# A nanobody against a Chryseolinea GNAT acetyltransferase domain-containing protein

Target sequence: MFFTIHHRNPTLAEYQTLRQRVSWPAFDDALAGAGLSKSLFSVVIQNEHGHTVGMGRIVGDDALYFNIHDVIVVPECQRQGVGKMIVKELLAYADKKGGTNSQIGLSSSKGREAFYRAFGFTERPNDRMGAGMVLVKK

Starting nanobody (VHH): QVQLQESGGGLVQAGGSLRLSCAGSGRTSDIFQMAWFRQAPGKEREFVSSIFWDNGGAVYRDSVKGRFTIARDNAANAVYLQMNSLKPEDTAVYYCAATLRGDGYIYWGQGTQVTVSS

The site comprises the target's N-terminal M1 and F2, the strand F3–H7, loop residues E48, Q80 and G81, and helical residues K84, M85, K88 and E89. Numbering is sequential along each chain, not by an antibody scheme.

All structures and binding outcomes here are computed predictions, not assay results. Each candidate makes swaps in the template, the best nanobody so far.

## The target strand and its surroundings

The first candidate carries G102→S in CDR3, where glycine forms a backbone hydrogen bond with target I5. Predicted binding is essentially unchanged, and the template stays. Serine only grazes target I5 and H7, while binder R101 gains contact with target M85, possibly offsetting the lost bond.

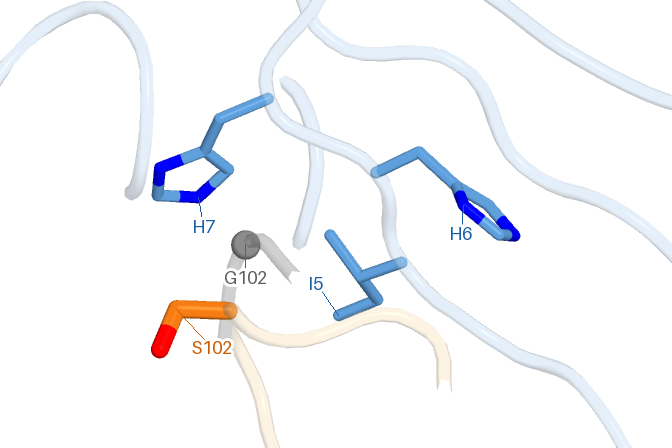
G102→S beside target I5, H6 and H7, with the old residue gray, the new orange and the target blue. In every panel, a dashed line is a polar contact in that particular model; the text follows the consensus of the predictions, so the two can differ.

I106→V shortens a CDR3 side chain resting against target F2 and T4. A weaker binder is expected, so isoleucine stays. Valine keeps F2 but loses T4, suggesting that isoleucine's extra carbon provides useful reach.

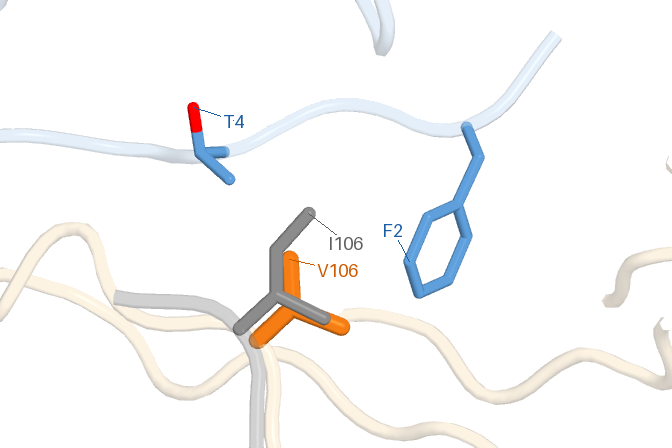
I106→V with target F2 and T4.

V59→N alters a CDR2 residue that brushes target M1, and T99→S a CDR3 residue that contacts target F2 and T4 and hydrogen-bonds to the F3 backbone. This candidate is expected to be a stronger binder and becomes the template. S99 preserves threonine's contacts, and N59 lightly touches M1 and Q80. Binder F52 gains packing with target G81, while G104 loses its bond to target I5. Neither swap can be credited alone.

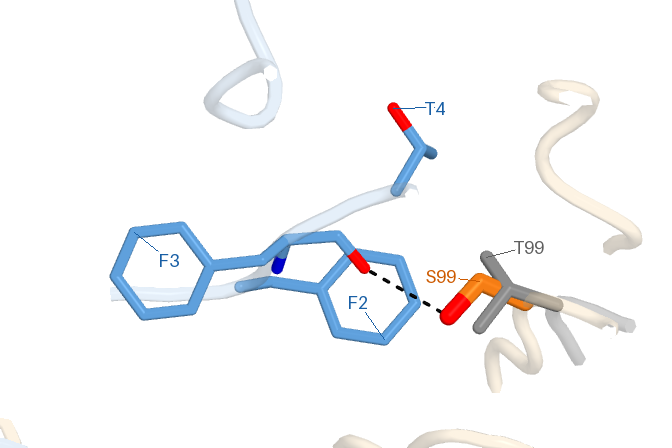
T99→S with target F2, F3 and T4.

Next, N59→D replaces that loosely engaged asparagine, and R101→L removes a CDR3 salt bridge to target E89. The prediction is for a stronger binder, and both swaps carry forward. D59 hydrogen-bonds to the target M1 backbone and L101 lies against target I5, although F52 loses its G81 packing. The new bond, the hydrophobic contact or both may outweigh the lost ion pair.

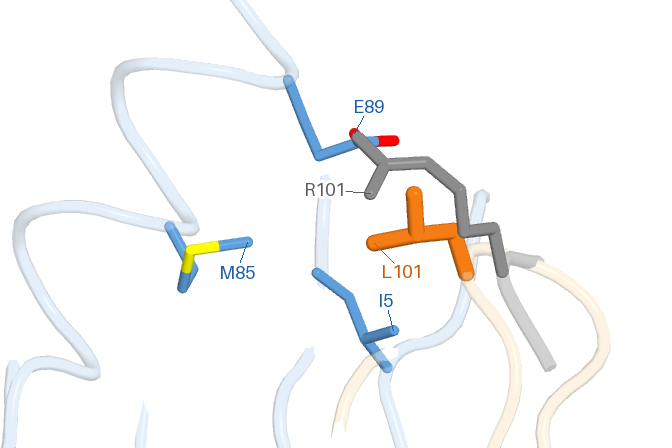
R101→L with target I5, M85 and E89.

A35→Y enlarges a CDR1 residue in contact with target F2, alongside D103→W at a CDR3 position that skims target I5. A far weaker binder is expected, and both swaps are dropped. No reliable bound arrangement emerges. Tyrosine may fill the space that F2 needs, but the tryptophan could also be responsible.

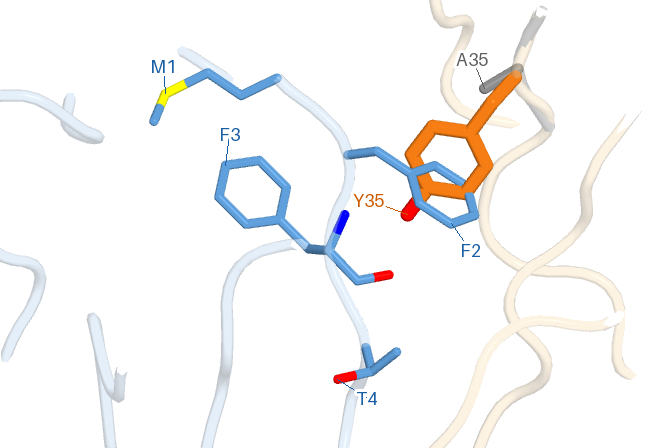
A35→Y laid onto the template's pose, with target M1, F2, F3 and T4.

## The target N-terminus and the loops around it

D59→M removes the carboxylate bonded to the target M1 backbone. The candidate is expected to bind about as well, and D59 remains. Methionine lies against target M1, F3 and Q80, so packing can apparently substitute for the hydrogen bond here.

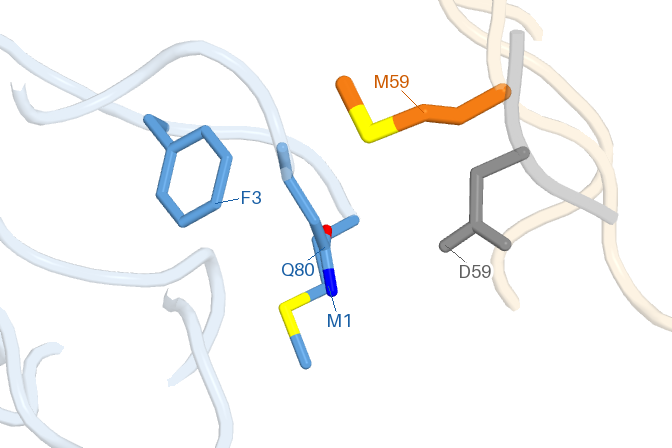
D59→M with target M1, F3 and Q80.

S50→N changes another CDR2 residue that hydrogen-bonds to the target M1 backbone. This single swap is expected to make a much weaker binder and is discarded. Asparagine still bonds to M1, but binder D59 no longer does. Since methionine at 59 is tolerated, that loss alone seems insufficient, and the larger amide may also crowd the terminus.

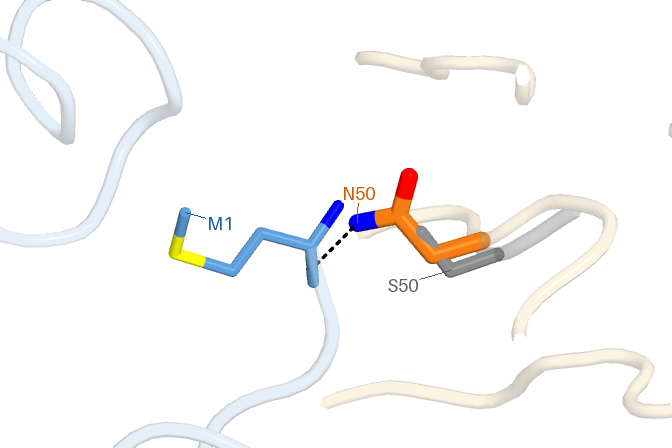
S50→N with target M1.

F52→S, D54→S and G102→W come together. In the template, CDR2's F52 contacts target F3, D54 pairs with target K88, and G102 bonds backbone to backbone with target I5 and H7. Predicted binding is far weaker, and the set is rejected. The complex cannot be modelled with confidence. Lost aromatic packing and a bulky indole beside the strand are both plausible causes.

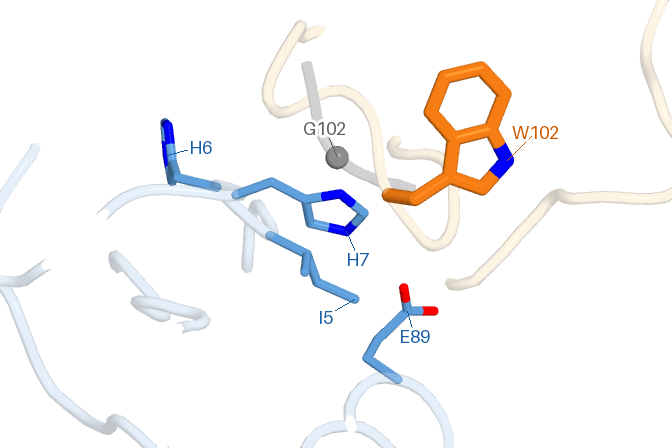
G102→W with target I5, H6, H7 and E89.

In CDR1, Q33→L is paired with M34→F. Q33 hydrogen-bonds to the backbone of target M1 and F3 and contacts F2, which M34 hardly reaches. The expected result is a much weaker binder, so neither is kept. L33 rests against F2 and F3, and F34 makes no lasting target contact. Leucine probably leaves backbone polar groups unsatisfied, though phenylalanine might also disturb the nanobody's core.

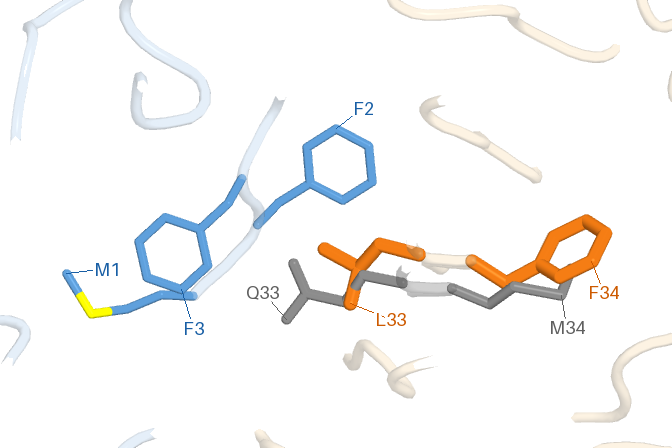
Q33→L and M34→F with target M1, F2 and F3.

S50→Y and D59→N each replace a side chain bonded to the target M1 backbone. Again a far weaker binder is predicted, and the template holds. Y50 contacts M1 without the bond, and N59 disengages. Binder F47 loses its packing with M1 and F2, and A97 with F2, as though the ring displaces the target's terminus.

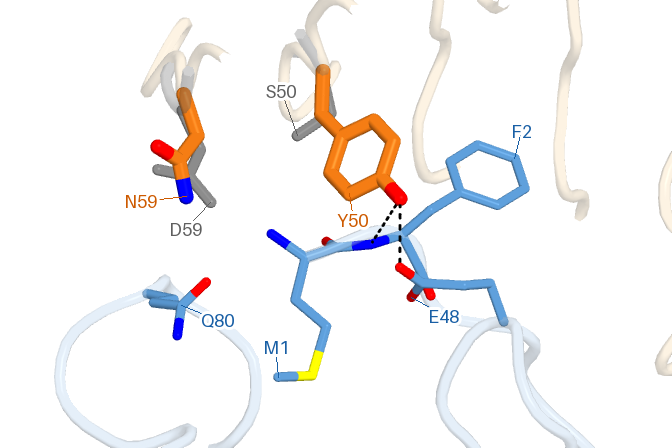
S50→Y and D59→N with target M1, F2, E48 and Q80.

## CDR2 and the target helix

D54→S now appears alone, removing the salt bridge to target K88. It is expected to yield a stronger binder and joins the template. Serine makes only glancing contact with target M85 and K88, which does not explain the gain. A neutral side chain may cost less to desolvate. The earlier triple swap's decline therefore probably stems from F52→S, G102→W or both.

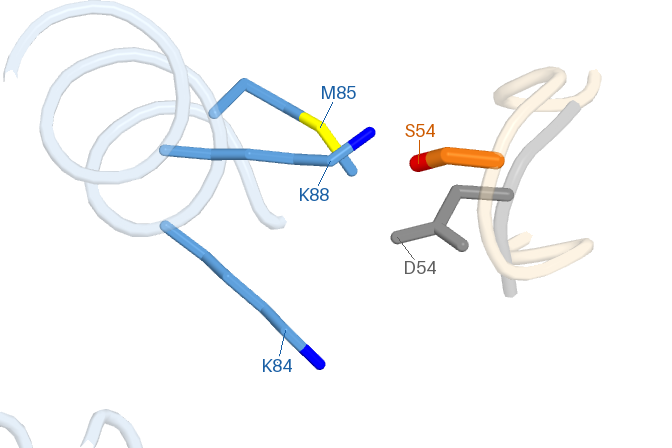
D54→S with target K84, M85 and K88.

N55→D and G57→D in CDR2 accompany Y105→D in CDR3. Beforehand, N55 grazes target K84 and M85, G57 has no persistent contact, and Y105 brushes target T4. A stronger binder is expected, and all three are adopted. D55 forms a salt bridge with K84, while D57 and D105 lightly touch target G81 and T4, respectively. Binder G102 loses its bond to target H7. The new ion pair is a plausible contributor, but no candidate isolates it.

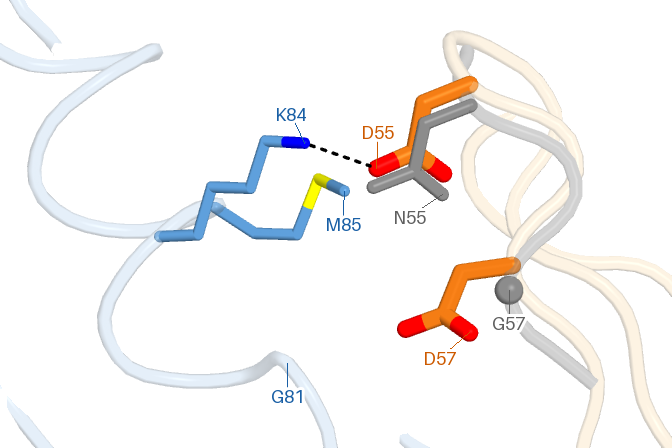
N55→D and G57→D with target G81, K84 and M85.

## CDR2 and CDR3 along target M1–H7

S54→F, S99→D and G104→A are combined. In this template, S54 hydrogen-bonds to target K88, S99 contacts target F2 and T4 and bonds to the F3 backbone, and G104 skims target T4–H6. The candidate is expected to be a far weaker binder and is set aside. No dependable pose is found. Burying a carboxylate beside F2 could be costly, although the other swaps may contribute.

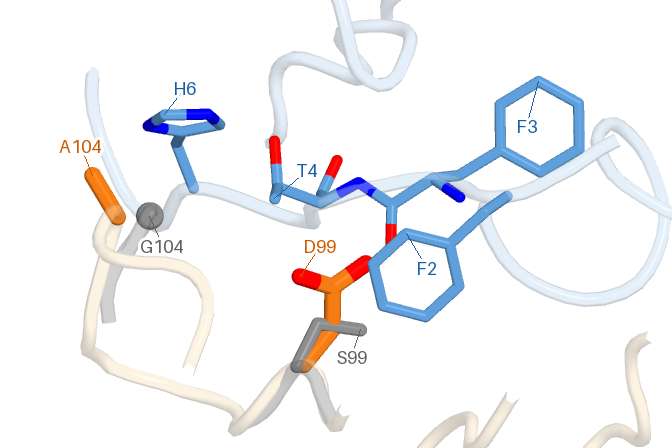
S99→D and G104→A laid onto the template's pose, with target F2, F3, T4 and H6.

S50→I removes the hydroxyl bonded to target M1, while L101→Y replaces a leucine now only grazing target I5, H7 and E89. Modelled binding is much weaker, and neither swap survives. The nanobody's placement is uncertain, but the result fits limited room at position 50, without excluding an effect of the tyrosine.

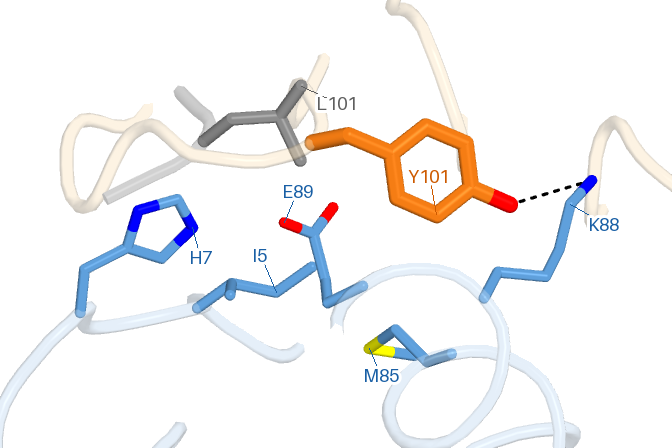
L101→Y with target I5, H7, M85, K88 and E89.

A98→M, D103→E and G104→A alter CDR3 residues in marginal contact with target F2, I5 and T4–H6, respectively. An equally strong binder, roughly, is expected, and the template is retained. The new residues also touch the target only lightly, while binder F32 gains contact with target T4. These positions seem tolerant, making G104→A a less likely cause of the earlier decline.

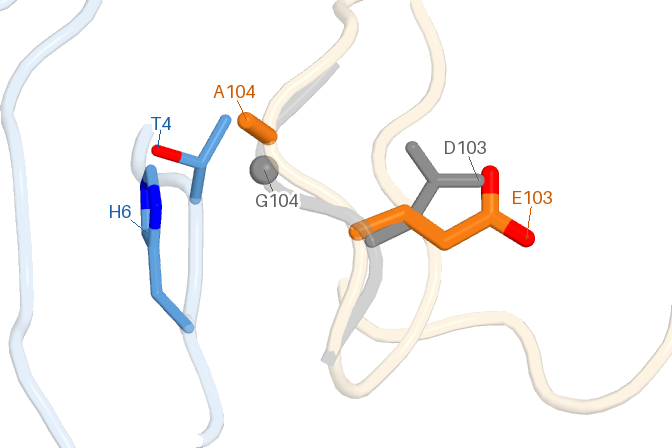
G104→A and D103→E with target T4 and H6.

S50→V with D59→N revisits the side chains bonded to the target M1 backbone. The pair is expected to give a weaker binder and is not kept. V50 merely brushes M1 and F2, and N59 bonds to the target Q80 backbone instead. Binder Q33 loses its M1 bond, F47 its F2 packing and F52 its F3 packing, suggesting that the polar network also positions the terminus for aromatic contacts.

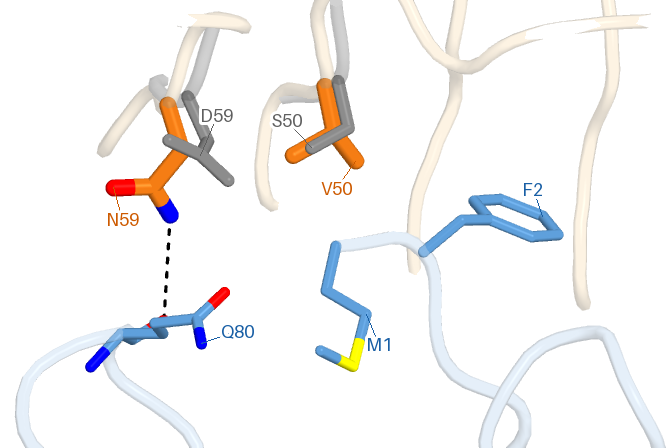
D59→N and S50→V with target M1, F2 and Q80.

S99→Q lengthens the residue that contacts target F2 and T4 and bonds to F3, while D105→H changes one that grazes T4. A much weaker binder is predicted, leaving the template in place. No trustworthy pose is available to explain this. Together with the S99→D candidate, it hints that position 99 needs a small hydroxyl side chain, though neither swap is tested alone.

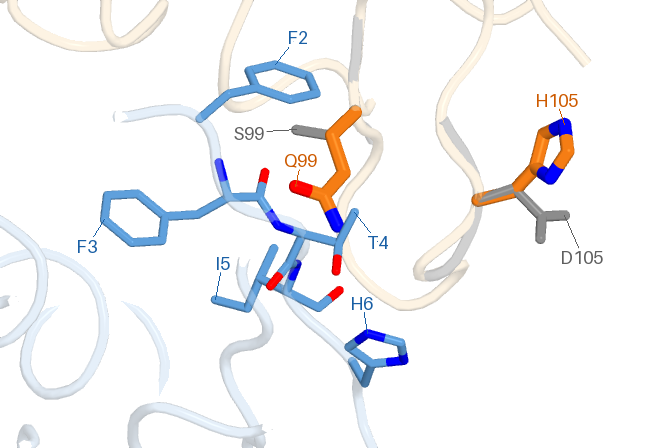
S99→Q and D105→H laid onto the template's pose, with target F2 through H6.

## The interface as a whole

The best design carries D54→S, N55→D, G57→D, V59→D, T99→S, R101→L and Y105→D. It is expected to be a far stronger binder than the starting nanobody, and its interface is modelled with confidence.

Final sequence: QVQLQESGGGLVQAGGSLRLSCAGSGRTSDIFQMAWFRQAPGKEREFVSSIFWSDGDADYRDSVKGRFTIARDNAANAVYLQMNSLKPEDTAVYYCAASLLGDGDIYWGQGTQVTVSS

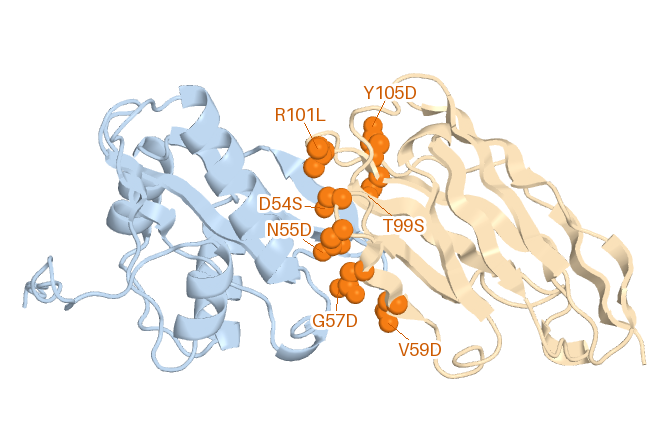
The final complex, with the target pale blue, the binder pale orange and side chains that differ from the start as orange spheres.

The predictions favor a binder that encloses the target's N-terminus. Binder A35, F37, F47, A97 and I106 give target F2 a hydrophobic pocket, with isoleucine preferred over valine at 106. Binder Q33, S50, D59 and S99 hydrogen-bond to the adjoining target backbone. Serine is favored at 50, serine or threonine fits at 99, and 59 accepts aspartate or methionine.

Further along, the favored design keeps aromatic F32 and F52 against target F3 and M85, and G102 paired with the target I5 backbone. Facing the helix, it prefers serine to aspartate at 54 and has D55 opposite target K84. The starting salt bridges to target K88 and E89 appear dispensable.

The predictions argue most clearly against enlarging position 50. On the evidence of combined swaps only, they also disfavor bulky rings at 35 or 102, long or charged side chains at 99, and loss of the Q33 amide or the F52 ring.